Recognition of glycine cleavage system H protein by a minibinder

The target is the H protein of the glycine cleavage system from Flavobacteriales, a lipoyl-bearing carrier that shuttles intermediates between the system's enzymes.

Target sequence, possibly one domain of the protein: MLIPKNHYYTENHLWLRKIGLYDFCVGITDFAQKEIGEIHLVEYMRQESIIGKENHFGAIHGINKTFSLVAPCEFQIVEMNENVAVKPSHINTDPYNSWFFILSTHISTNEFLTCEEYLQITK

Starting binder, 76 residues: SNRGVVLDVRLPPEEIARHLRGLAEALQAQGVEILYGAVRRYRRREAKAQARGDPVRARFYRTLADVFEAYARAGQ

Predicted starting complex, target first:
């Protein structure tokens, strides 16, 4: 199972890669995509406001299960990835290059899990 | 091929159904039991959304379930 070291993680199986002062690319982990199976639908709600920590803001639907997207922190969605919108199955084949949101947050990265910490929760 | 879809839950039901057509057909061809499995999950999510007072998602899940169930029944 691949867990990139240059990413942050959440207990709800999101990965985050920092791309700016407050901005992160976000996707789901290899662990999560394996449990979901072939992904056929990504649901979201277009947001004009800040999403609160622990709020459900979308879901990923695959052959095996539906996976809820749970806010790991207070944030705002900046952008949706058009490449994922066109072909969600890329999340299955290349999860760490298949970001589906750019989020903006002022929350410290200390609030997220490291690769090592995430590895422990996937056991 | 473009089998998957990305949907905003606030889209009108008829627009959601239109976007789902290709996906529903592809899943039907794989096996109607896949559609019935998804219908069960969507009905559960519809009920949960109703219970927590989220009519937008309740409508969305109802639409998903209705479309997939129609295709599942047509494929039998």
């Amino acid at each position: 199972m691949l867990i990139p070291k240059n990413h942050y993680y959440t207990e709800n199986h999101l990965w985050l890669r920092k791309i700016g002062l407050y901005d992160f690319c976000v996707g789901i982990t290899d662990f999560a995509q394996k449990e979901i199976g072939e992904i056929h639908l990504v649901e979201y709600m277009r947001q004009e406001s800040i999403i609160g920590k622990e709020n459900h803001f979308g879901a990923i639907h695959g052959i095996n299960k539906t996976f809820s997207l749970v806010a790991p922190c207070e944030f705002q969605i900046v952008e949706m990835n058009e490449n994922v919108a066109v072909k969600p199955s890329h999340i299955n084949t290349d999860p760490y290059n298949s970001w589906f949101f750019i989020l903006s947050t002022h929350i410290s990265t200390n609030e997220f899990l490291t690769c090592e910490e995430y590895l422990q929760i996937t056991k | 091929s473009n089998r998957g879809v990305v949907l905003d839950v606030r889209l009108p039901p008829e627009e959601i159904a239109r976007h789902l057509r290709g996906l529903a057909e592809a899943l039907q061809a794989q096996g109607v039991e896949i559609l019935y499995g998804a219908v069960r999950r969507y009905r559960r999510r519809e009920a949960k959304a109703q219970a927590r007072g989220d009519p937008v998602r309740a409508r969305f899940y109802r639409t998903l379930a209705d479309v997939f169930e129609a295709y599942a029944r047509a494929g039998q």

The site centres on two stretches of the target, H40 to R46 and H56 to T66, each part strand and part loop, with E38 and K87 to S89 also nearby. In the starting design, binder residues V5 to V9 pair with the first stretch through backbone hydrogen bonds. The binder's first and third helices meet side chains of that stretch, while its second helix faces the other. Every structure and every statement about binding here comes from computation, not experiment. All mutations are in the binder, and each is made on the running best, initially the starting design.

1. In the V5K variant, the predicted interaction with the target is weakened. On the binder's strand, valine forms backbone hydrogen bonds with target H40 and V42 and rests against target L41. Lysine keeps the hydrogen bonds but loses the L41 contact, which suggests that a flexible, charged side chain is a poor partner for this nonpolar spot. Valine stays.

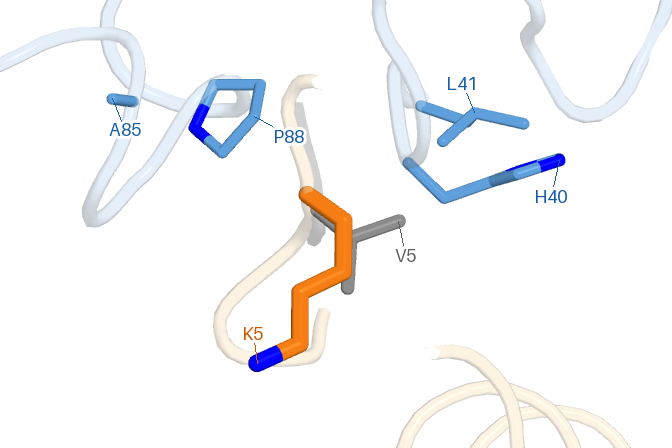
V5K beside target H40, L41, A85 and P88, with the old side chain in gray, the new one in orange and target residues in blue. These views use one predicted model apiece and draw its polar contacts as dashes; the text goes by what most predictions agree on, which may be fewer bonds.

2. The V9F variant is predicted to bind far less strongly than the running best. Valine, in the loop just after the binder's strand, lies against target E43 and M45 and pairs with the backbone of target Y44. With phenylalanine, the binder cannot be placed reliably on the target, so there are no new contacts to explain the loss. The mutation is dropped.

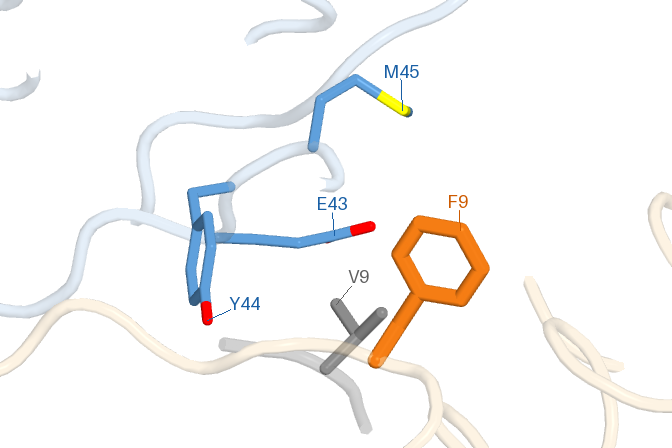
V9F with target E43, Y44 and M45.

3. Carrying R45L, the design is expected to be a stronger binder than the running best. Arginine on the second helix contacts target T66 and hydrogen-bonds to target S68, whereas leucine only grazes target H61 and T66. Meanwhile, binder R41 gains a hydrogen bond to target T66, and binder F60 meets target L41. The benefit may therefore be indirect, perhaps because removing one arginine lets its neighbour settle. R45L is carried forward.

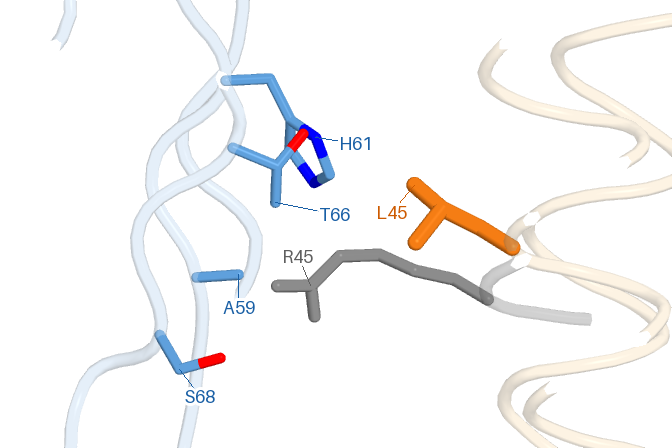
R45L with target A59, H61, T66 and S68.

4. For R41V, the computed effect on binding is strongly unfavorable. From the second helix, arginine hydrogen-bonds to target T66 and to the backbone of target G62 and I63, and it lies along target K65. Valine retains only a faint contact with T66. A short side chain with no hydrogen-bond donor apparently cannot engage this part of the target, and arginine stays.

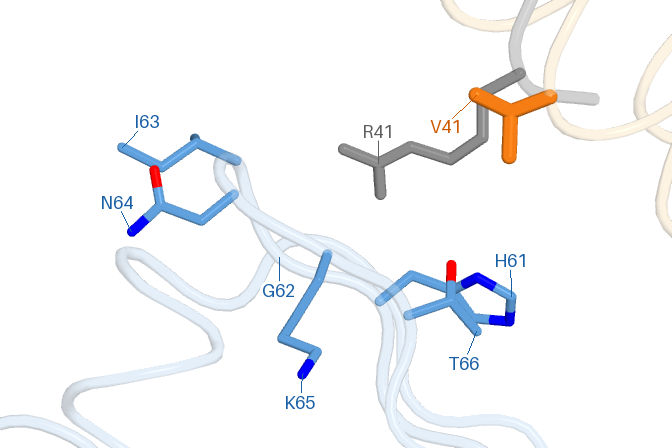
R41V with target residues H61 through T66.

5. Modelling A38Y against the target places it above the running best. Alanine on the second helix makes no lasting contact, but tyrosine reaches target H40 and I63 and hydrogen-bonds to H40. The ring probably covers previously unused surface while its hydroxyl offers the histidine a polar partner. A38Y joins R45L in the running best.

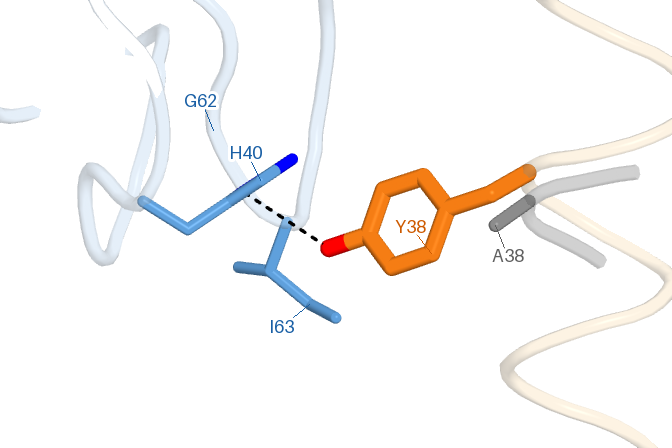
A38Y with target H40, G62 and I63.

6. In the L7M variant, the modelled interaction is weakened. Methionine keeps both roles of this strand leucine, touching target L41 and pairing with the backbone of target V42 and Y44. Elsewhere, however, binder Y38 loses its hydrogen bond to target H40. The more flexible side chain may shift the surrounding fit, although its own contacts do not explain the result. Leucine is retained.

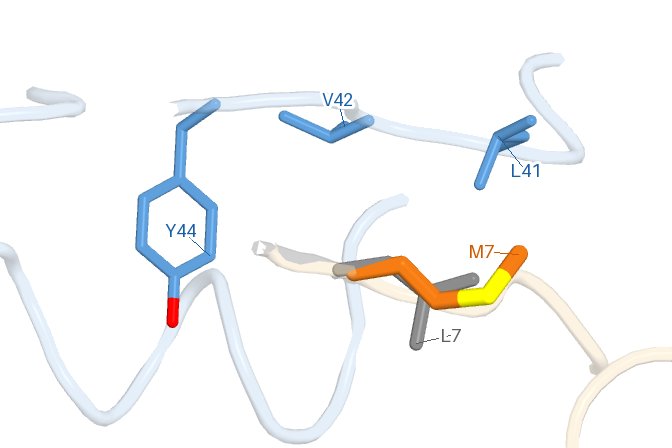
L7M with target L41, V42 and Y44.

7. The calculations suggest that the L45Y variant binds less strongly than the running best. Leucine by now rests against target T66, and tyrosine adds a hydrogen bond to it, while binder Y42 gains one to target H61. In exchange, binder R41 loses its bond to target T66 and its packing against target K65, and binder Y38 loses its bond to target H40. Like the original arginine, tyrosine at position 45 may compete with R41 for the same threonine. Leucine stays.

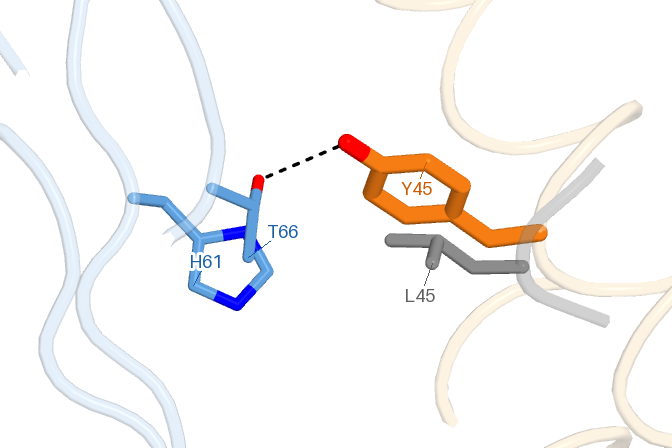
L45Y with target H61 and T66.

8. With Y42F, the design is predicted to be a stronger binder than the running best. This second-helix ring sits against target H61 with or without its hydroxyl. Binder S1 gains a backbone hydrogen bond to target S89, binder R3 a salt bridge to target E38, and binder L27 a contact with target H40, while binder D8 loses its bond to the backbone of target R46. Removing a hydroxyl with no steady target partner may lower the cost of burying the ring, though the distant changes could also contribute. Y42F is carried forward.

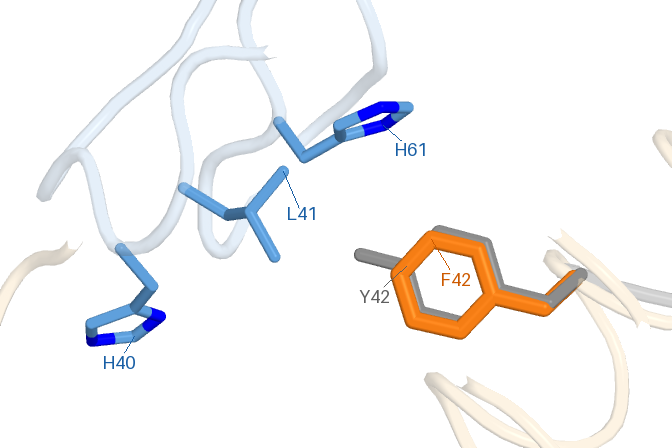
Y42F with target H40, L41 and H61.

9. The computed effect of G4L on binding is essentially null. Glycine, in the loop before the binder's strand, only brushes target H40 and P88. Leucine nestles among target I39, H40, L41, V84, A85 and P88, and binder V56 gains a contact with target M45. The polar links from binder S1 and R3 disappear, possibly offsetting the added burial. Glycine stays.

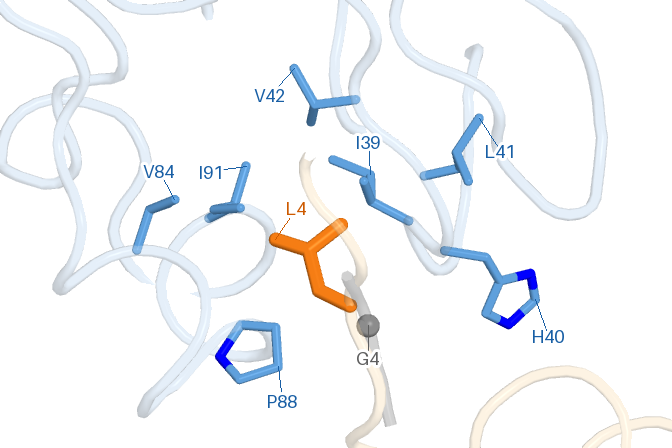
G4L with nearby target residues, including I39, H40, L41, V84 and P88.

10. Prediction places I34T about level with the running best. Both side chains reach from the second helix to target I63, although the variant loses the bond between binder S1 and target S89. Threonine is branched like isoleucine and may keep enough nonpolar surface for this contact. The mutation is not adopted.

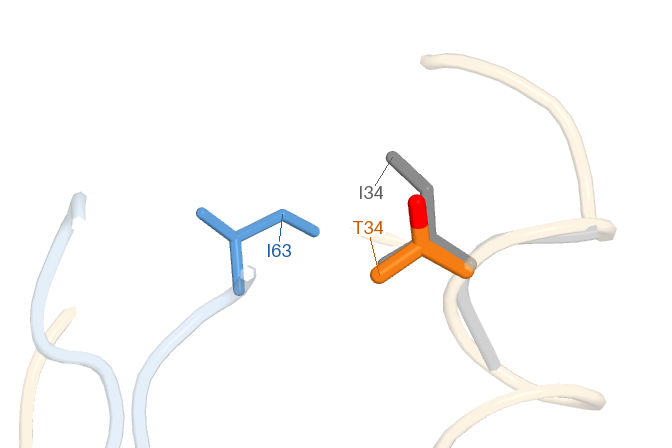
I34T with target I63.

11. In the S1H variant, the predicted interaction is preserved. Serine's backbone hydrogen bond to target S89 gives way to a contact between histidine and target K87. Chain ends are often mobile, which may be why the exchange matters little. Serine stays.

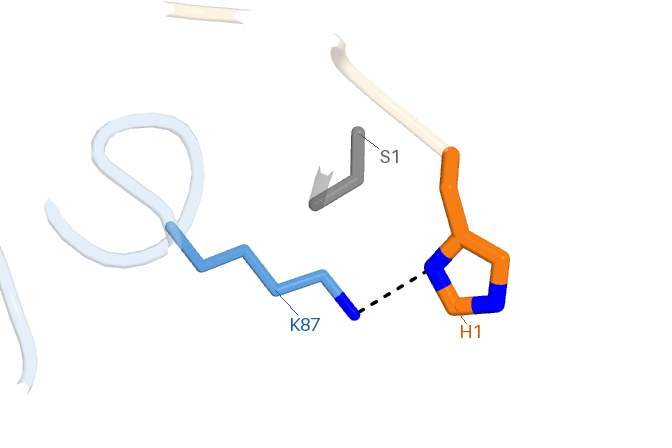
S1H with target K87, the old binder superimposed on the new pose.

12. The V9F variant, now made on the design carrying A38Y, Y42F and R45L, is predicted to bind about as strongly as the running best. Phenylalanine lies against target Y44 and M45, giving up valine's contact with target E43 and its backbone pairing with Y44. Binder R57 gains a bond to the backbone of target H56, while binder S1 and D8 lose their contacts with target S89 and Y44, respectively. The contrast with variant 2 suggests that a better-supported interface can absorb this change, though no single earlier mutation can be credited. Valine stays.

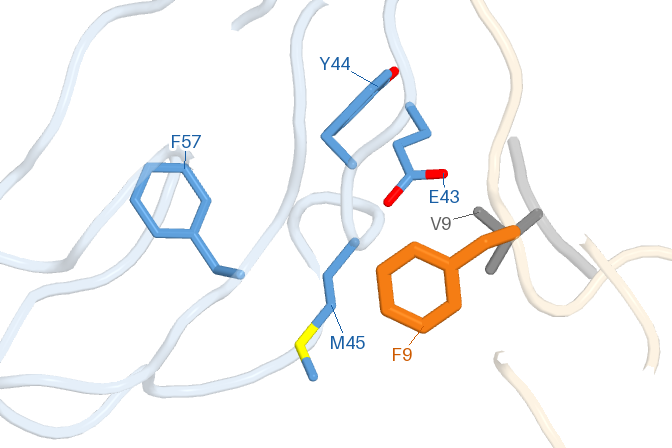
V9F with target E43, Y44, M45 and F57.

13. Carrying R41W, the binder is expected to differ little from the running best. Tryptophan gives up arginine's hydrogen bonds to the backbone of target G62, I63 and K65, but it rests against target T66 and still hydrogen-bonds to it. Binder V9 gains packing against target Y44, and binder Y38 loses its bond to the backbone of target I63. Set beside R41V, which was made on an earlier design, this suggests that reach and a bond to T66 matter more than positive charge. Arginine is retained.

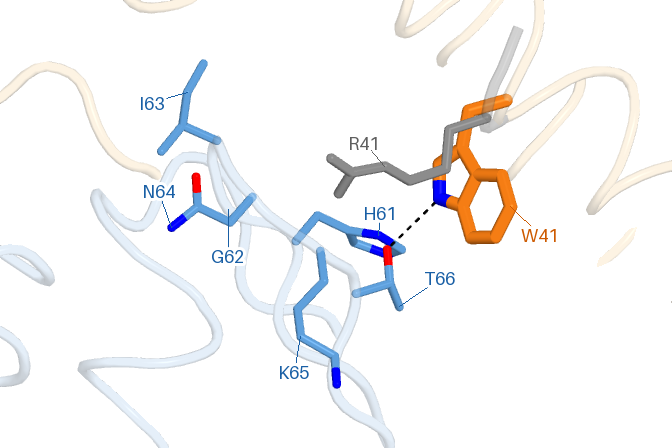
R41W with target residues H61 through T66.

14. For D8G, the modelled effect on binding is neutral. Aspartate on the binder's strand leans on target Y44, which glycine scarcely reaches, and the bond from binder S1 to target S89 is lost. The aspartate side chain appears to contribute little in this design. The running best is unchanged.

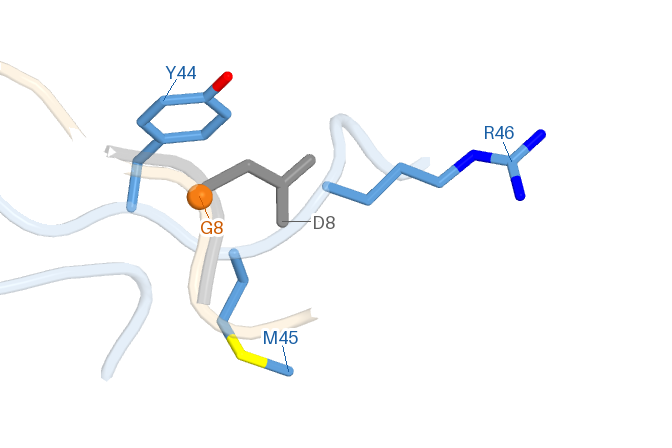
D8G with target Y44, M45 and R46.

15. Calculation puts L7F roughly level with the running best. Phenylalanine keeps the contact with target L41 and the backbone pairing with target V42 and Y44. Binder V56 now meets target M45, while binder V5 parts from target L41 and the salt bridge of binder R3 is lost. Since methionine fares worse on an earlier design, shape or rigidity may matter here as well as nonpolar character. Leucine stays.

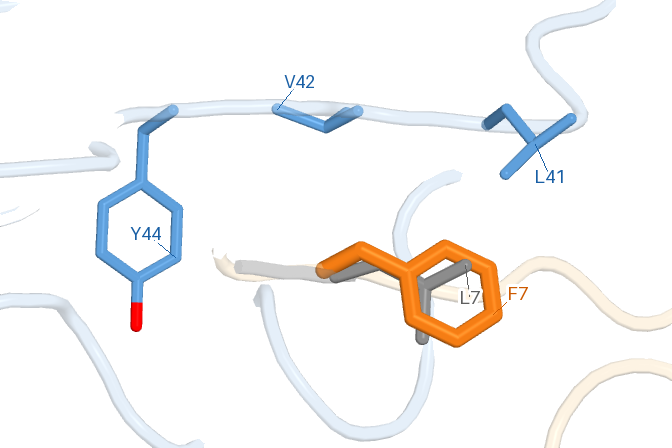
L7F with target L41, V42 and Y44.

16. In the V5I variant, the computed interaction is maintained. Isoleucine keeps the backbone bonds to target H40 and V42 and, unlike lysine, the contact with target L41. Binder N2 picks up a contact with target K87 as binder R3 loses its salt bridge. The result fits a preference for a branched nonpolar residue, with no evident reward for the extra carbon. Valine stays.

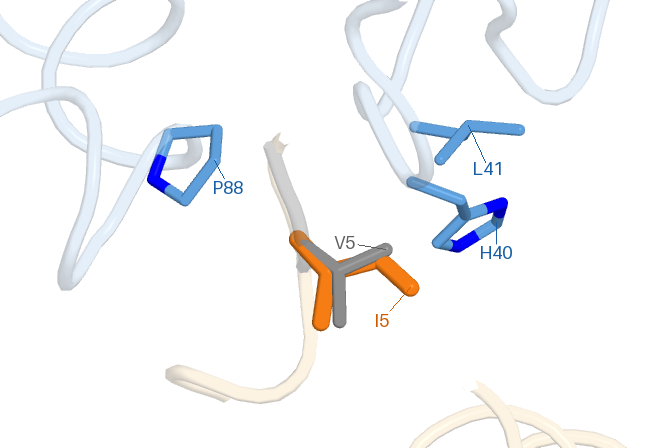
V5I with target H40, L41 and P88.

17. The R3M variant is predicted to bind about as strongly as the running best. Arginine in the binder's opening loop forms a salt bridge with target E38, whereas methionine finds no lasting partner. The bridge probably adds little, as is common for ion pairs exposed to water. R3M is not adopted.

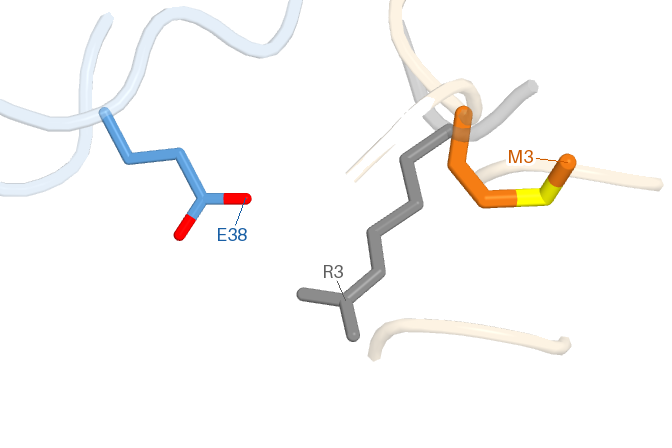
R3M with target E38.

The best design overall is variant 8, which carries A38Y, Y42F and R45L, all on the second helix. Its interface is modelled with confidence, and its predicted binding is far better than that of the start.

Final sequence: SNRGVVLDVRLPPEEIARHLRGLAEALQAQGVEILYGYVRRFRRLEAKAQARGDPVRARFYRTLADVFEAYARAGQ

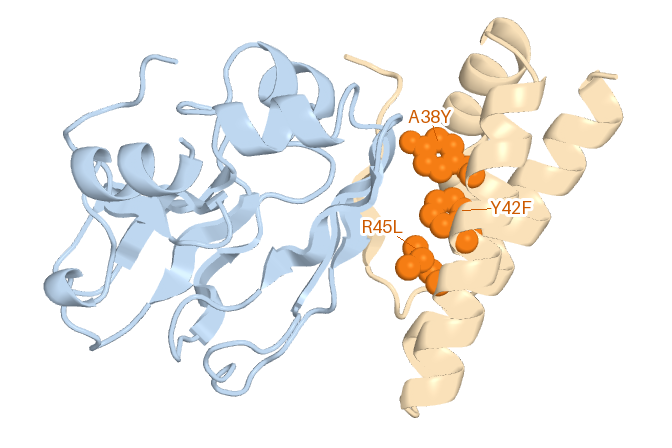
The final complex, with the target in pale blue, the binder in pale orange and the side chains that differ from the start as orange spheres.

The predictions favor a binder that pairs its backbone with target H40, V42 and Y44 and covers target L41 with nonpolar side chains. Valine or isoleucine suits binder position 5, and leucine or phenylalanine suits position 7. Valine is the safer choice at position 9, where the effect of phenylalanine depends on the rest of the design. Binder R57 and Y61 supply polar partners for target E43, and binder L23, L27 and L64 cover target H40 and L41, although no variant tests these residues.

On the binder's second helix, the predictions favor tyrosine at 38 against target H40 and the G62–I63 segment, phenylalanine at 42 against target H61, and a large hydrogen-bond donor at 41, arginine or tryptophan, that reaches target T66. Leucine is preferred at 45, probably because it leaves that threonine to residue 41. The models count against lysine at binder position 5, methionine at 7, valine at 41, and arginine or tyrosine at 45. They are largely indifferent to the mutations tried at binder positions 1, 3, 4, 8 and 34, even where contacts are added.